# An antibody Fv against a HicA family toxin

## The starting design

The starting design is an antibody Fv that sits across a set of strands and a neighbouring helix on a type II toxin-antitoxin system HicA family toxin from Ignavibacteriota.

Target sequence: MSHRLSNVSLQVLRKYLQQCGCEYQRAKGGHEKWVKDGFTRPIVLQSHIDPVPERIVKQCLSLLGVSRKEFERALEEL

Starting design: VH: QVQLVQSGGGVVQPRRSLRLSCAASGFKFSHKYMHWVRQAPGKGLEWVAVISDDGSSTYYADSVKGRFTVSRDNSKNTLYLQMNSLRAEDTSVYYCAREYTDVDSGRKVAIFLDTWGQGTLVTVSS VL: QPVLTQPPSASGSPGQRVTISCSGSSSNIGGNSVNWYQQLPGTAPKLLIYSNNKRPSGVPDRFSGSKSGTSASLAISGLQSEDEAVYYCAALDSSLNDRIVFGGGTKLTVL

All structures and outcomes here are computed, with no experiment behind them. Numbering runs sequentially along each chain rather than by an antibody scheme.

In CDR-H1, heavy-chain K28 and K32 form salt bridges with target D37 and E23, heavy-chain H31 touches target E23 and Q25, and heavy-chain Y33 rests on target R26. In CDR-H2, heavy-chain D53 pairs with target K33. CDR-H3 lays heavy-chain T101, V103 and V109 against target Y24, while heavy-chain E99 and I111 meet target R26.

Each design is compared with the parent sequence, meaning the best one so far.

## Contacts from the heavy-chain loops

Heavy-chain D53S is expected to strengthen the complex. The aspartate's salt bridge to target K33 gives way to a serine hydrogen bond with target Q25. Heavy-chain H31 also gains a hydrogen bond to target D37, and light-chain D98 a backbone hydrogen bond to target R26. A small neutral residue may let the surrounding loops settle better. This design becomes the parent sequence.

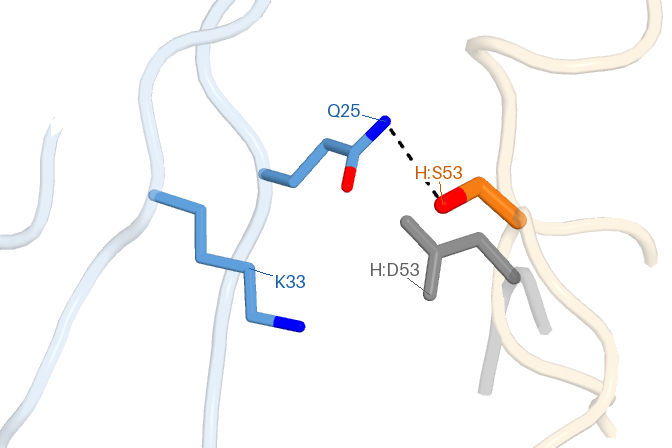
Heavy-chain D53S near target Q25 and K33, with the old side chain in gray, the new one in orange and target residues in blue. These views use one predicted model apiece and draw its polar contacts as dashes; the text goes by what most predictions agree on, which may be fewer bonds.

Carrying heavy-chain H31I, the binder is predicted to attach less firmly. Histidine hydrogen-bonds to target E23 and D37 and lies against E23, V35 and K36. Isoleucine keeps only the E23 packing and a backbone bond to target Q25. A new salt bridge between heavy-chain D104 and target K15 apparently cannot make up for the reduced coverage, and the mutation is dropped.

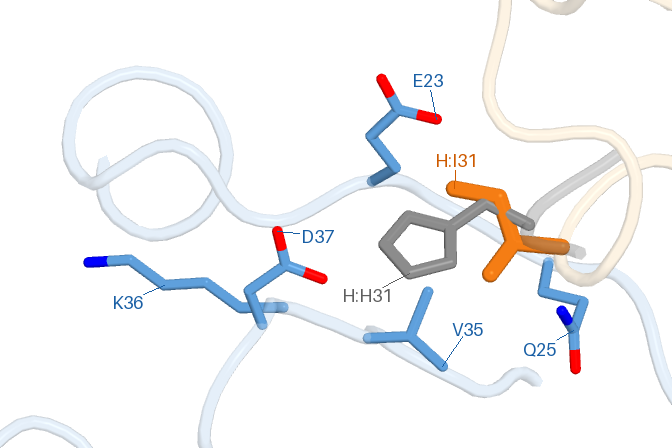
Heavy-chain H31I beside target E23, Q25, V35, K36 and D37.

Incorporating heavy-chain R107Q leaves predicted affinity about the same. Both residues bond to target R14 through the backbone, which probably explains why the side chain matters little. The parent sequence stays.

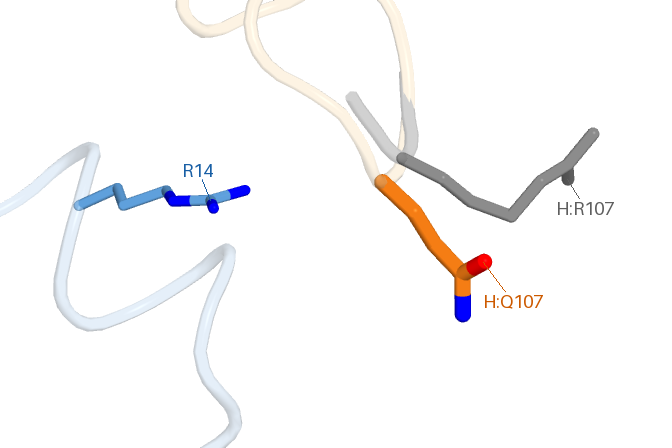
Heavy-chain R107Q beside target R14.

## Around target Q25 and R26

Heavy-chain Y33S is expected to weaken the complex. Tyrosine lies against target Q25 and R26 and hydrogen-bonds to the R26 backbone, whereas serine only grazes target Y24. The binder shifts, picking up contacts with the target helix but losing, among others, the salt bridge from heavy-chain K28 to target D37. The ring seems to help hold the binder in place, and serine is not kept.

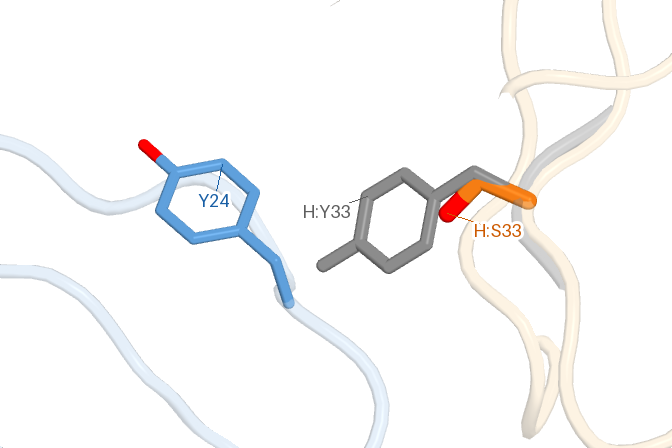
Heavy-chain Y33S near target Y24, with the old binder superimposed on the new pose.

With heavy-chain Y33M/E99K, the binder is predicted to attach far less firmly. Methionine lies against target E23 instead of Q25 and R26. Lysine gives up the glutamate's salt bridge to target R26 and bonds to the target Y24 backbone. The pose again moves, bringing heavy-chain D54 close to the like-charged target D37. Both the lost ring and the reversed charge are plausible causes, but this discarded design cannot separate them.

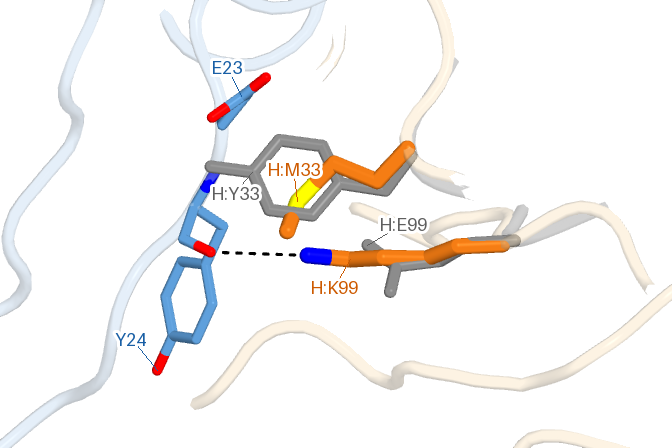
Heavy-chain Y33M/E99K near target E23 and Y24, with the old binder superimposed on the new pose.

Incorporating heavy-chain I111E reduces predicted affinity. Isoleucine packs against target R26, while glutamate hardly reaches R26 or Y24 and forms no salt bridge. Arginine offers a hydrocarbon stem as well as a charge, and this position seems to need nonpolar contact. Isoleucine stays.

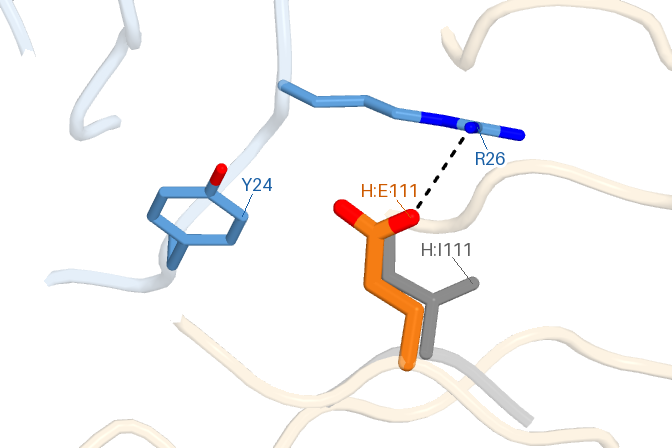
Heavy-chain I111E beside target Y24 and R26.

Heavy-chain Y33F is expected to strengthen the complex. Phenylalanine keeps the packing against target Q25 and R26 but lacks the hydroxyl that bonded to the R26 backbone. That bond may not have repaid the cost of taking the hydroxyl out of water, leaving the ring as the useful part. The mutation joins the parent sequence.

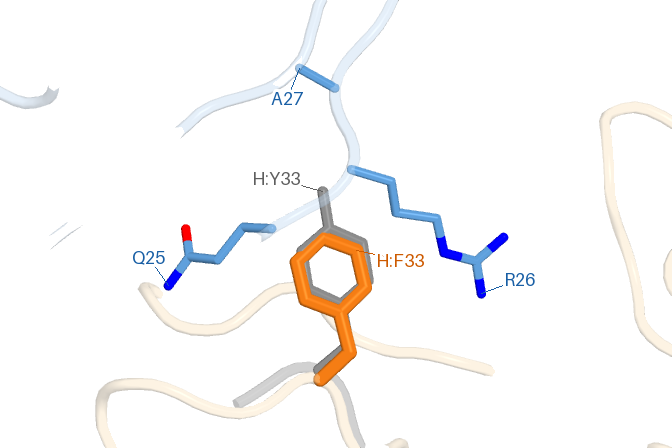
Heavy-chain Y33F beside target Q25, R26 and A27.

Carrying heavy-chain S53R/I111Q, the binder is predicted to attach much less firmly. Arginine abandons the serine's bond to target Q25 and reaches target E23, V35 and the Y24 backbone, while glutamine still rests on target R26. Heavy-chain K28 loses its salt bridge, and heavy-chain H31 its contacts with target Q25 and V35. The long arginine may crowd CDR-H1, though the more polar residue at 111 could share the blame. Neither is retained.

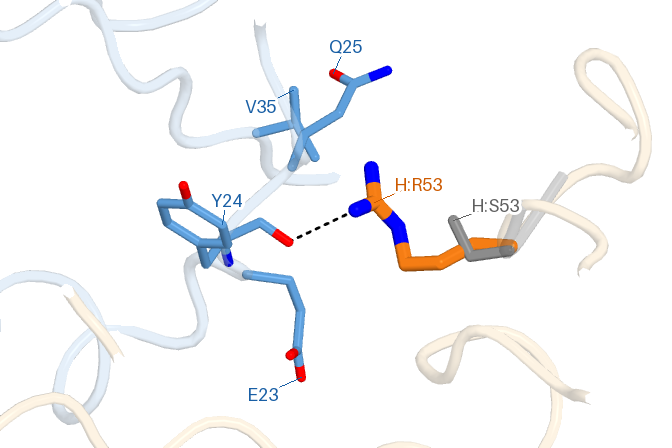
Heavy-chain S53R near target E23, Y24, Q25 and V35, with the old binder superimposed on the new pose.

## CDR-H1 and the target loop at D37

Incorporating heavy-chain S30Y/H31F boosts predicted affinity. Serine only brushed target Q25, but tyrosine both packs against target D37 and hydrogen-bonds to it. Phenylalanine loses the histidine's side-chain hydrogen bonds yet covers target E23, V35, K36 and D37, keeping the backbone bond to target Q25. The pair appears to cover this edge more fully, and both mutations enter the parent sequence.

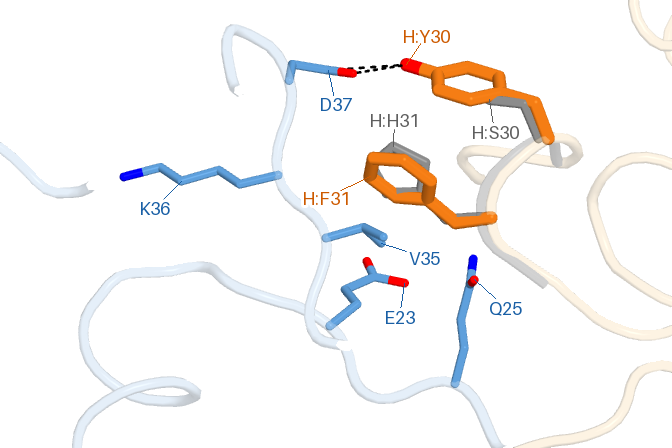
Heavy-chain S30Y/H31F beside target E23, Q25, V35, K36 and D37.

## CDR-H3 and target Y24

Heavy-chain V109D is expected to weaken the complex greatly. Valine sits against the target Y24 ring, whereas aspartate makes no lasting contact. Backbone bonds from heavy-chain R107 to target R14 and from light-chain D98 to target R26 disappear, although heavy-chain D104 gains one to target Q11. A charged group probably suits this nonpolar spot poorly, and valine remains.

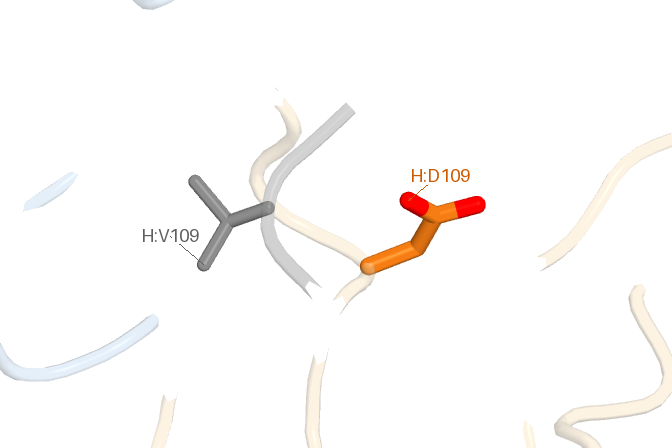
Heavy-chain V109D, with the old binder superimposed on the new pose.

With heavy-chain A110S, the binder is predicted to attach about as firmly as before. Neither residue touches the target steadily, so the added hydroxyl has no evident partner there. The parent sequence is unchanged.

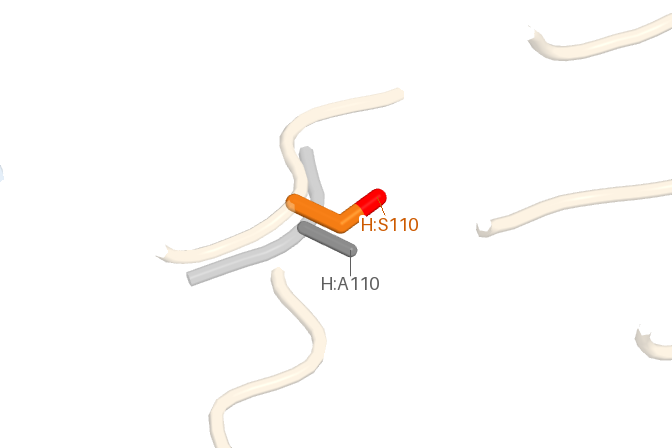
Heavy-chain A110S, with no target residue close enough to be drawn.

Incorporating heavy-chain V109G lowers predicted affinity. Glycine gives up the packing on target Y24, the same backbone bonds to target R14 and R26 are lost, and heavy-chain I111 comes off R26. Since no charge is introduced, valine's bulk itself seems to support the loop, with aspartate's charge perhaps an extra penalty. Glycine is set aside.

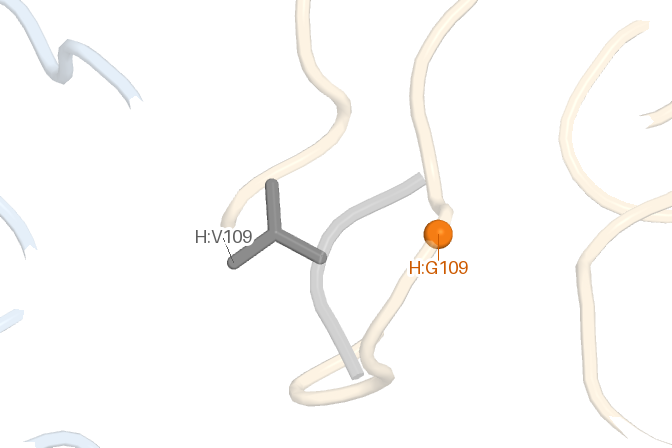
Heavy-chain V109G, with the old binder superimposed on the new pose.

Heavy-chain I111Y is expected to weaken the complex. Tyrosine keeps the packing on target R26 and adds packing and a hydrogen bond with target Y24, but light-chain D98 loses its backbone bond to R26. The contacts do not clearly explain the result, though the ring may be too large here. Isoleucine is kept.

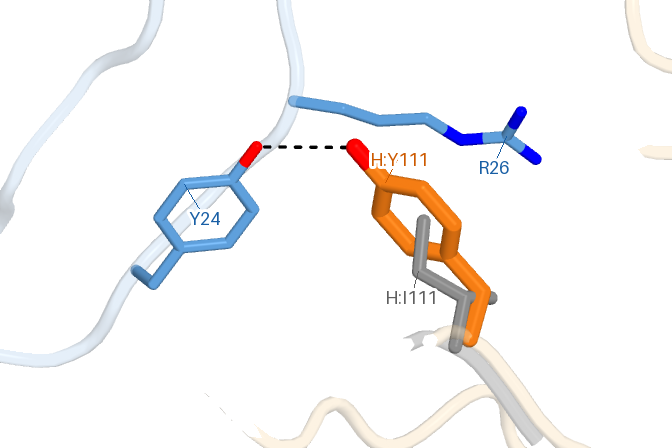
Heavy-chain I111Y beside target Y24 and R26.

## CDR-H1 and the periphery

Carrying heavy-chain F31N, the binder is predicted to attach with roughly equal firmness. Asparagine retains the packing on target E23 and the backbone bond to Q25, but leaves V35, K36 and D37. Isoleucine made these same contacts and fared worse than its parent, so heavy-chain Y30, now covering target D37, may make position 31 more tolerant. The parent sequence keeps phenylalanine.

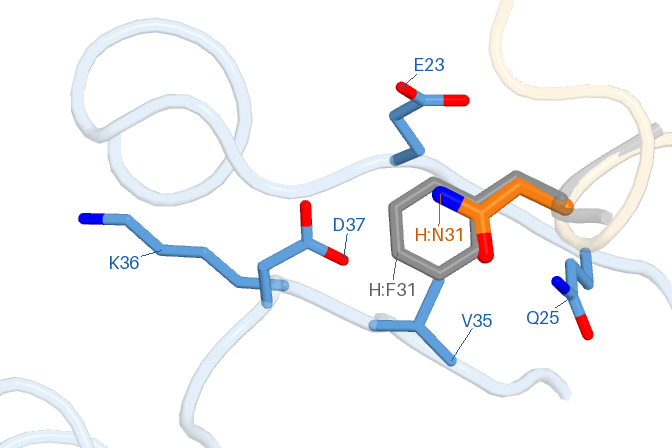
Heavy-chain F31N beside target E23, Q25, V35, K36 and D37.

Incorporating heavy-chain Y30D/F31P reduces predicted affinity. Aspartate loses the tyrosine's hold on target D37, and proline keeps only the contacts asparagine made. New packing of heavy-chain K32 on target E23 and heavy-chain V109 on target R14 does not appear to compensate. Losing tyrosine is a plausible cause, but proline may also strain the loop. Both mutations are dropped.

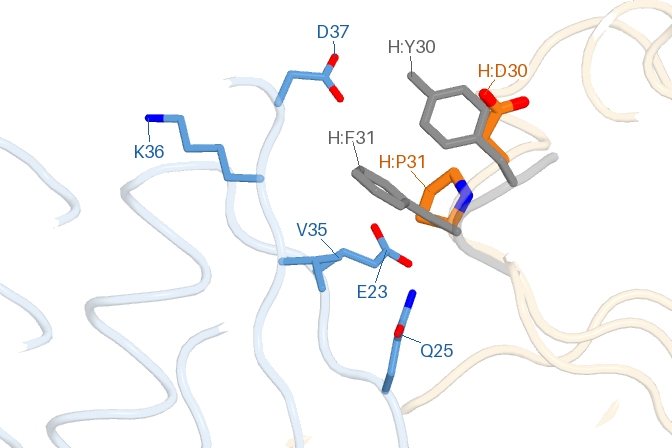
Heavy-chain Y30D/F31P near target E23, Q25, V35, K36 and D37.

Heavy-chain A110S with light-chain G31S is expected to leave the complex essentially unchanged. Neither position has a steady target contact before or after, and a new backbone bond from heavy-chain G106 to target Q11 brings no clear benefit. The parent sequence stands.

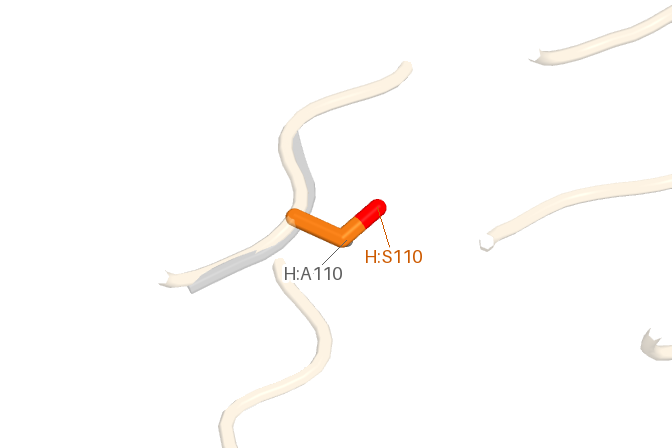
Heavy-chain A110S, with no target residue near enough to appear.

## What the target wants

The best design carries heavy-chain S30Y/H31F/Y33F/D53S. It is predicted to bind far better than the starting design, and its interface is modelled with confidence.

Final design: VH: QVQLVQSGGGVVQPRRSLRLSCAASGFKFYFKFMHWVRQAPGKGLEWVAVISSDGSSTYYADSVKGRFTVSRDNSKNTLYLQMNSLRAEDTSVYYCAREYTDVDSGRKVAIFLDTWGQGTLVTVSS VL: QPVLTQPPSASGSPGQRVTISCSGSSSNIGGNSVNWYQQLPGTAPKLLIYSNNKRPSGVPDRFSGSKSGTSASLAISGLQSEDEAVYYCAALDSSLNDRIVFGGGTKLTVL

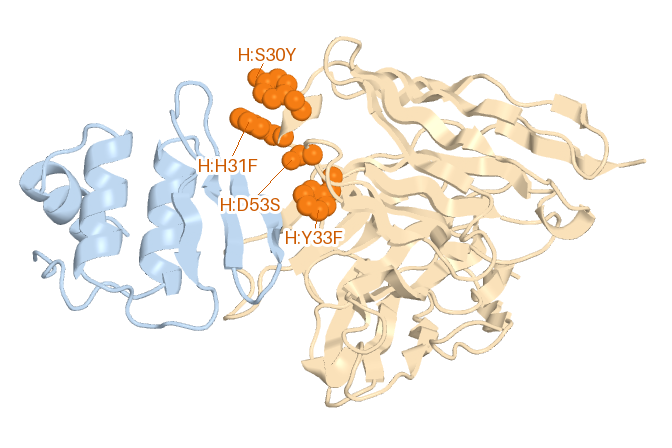
The final complex, with the target in pale blue, the binder in pale orange and side chains that differ from the start as orange spheres.

The predictions favor an interface carried by the heavy chain and centred on target E23 to R26, extending to D37. They prefer phenylalanine at heavy-chain 33 against target R26, serine at heavy-chain 53 beside target Q25, and compact hydrophobic residues at heavy-chain 109 and 111 against target Y24 and R26. Near target D37, they favor tyrosine at heavy-chain 30, paired with phenylalanine or asparagine at 31.

Salt bridges from heavy-chain K28, K32 and E99 to target D37, E23 and R26 persist in the best design, though none is tested alone. Heavy-chain 107 and 110 and light-chain 31 tolerate the substitutions tried. The predictions argue against removing the ring at heavy-chain 33, placing acids at 109 or 111, shrinking 109 to glycine or enlarging 111 to tyrosine. Arginine at heavy-chain 53, lysine at 99, aspartate at 30 and proline at 31 are also suspect, but each appears only alongside another mutation.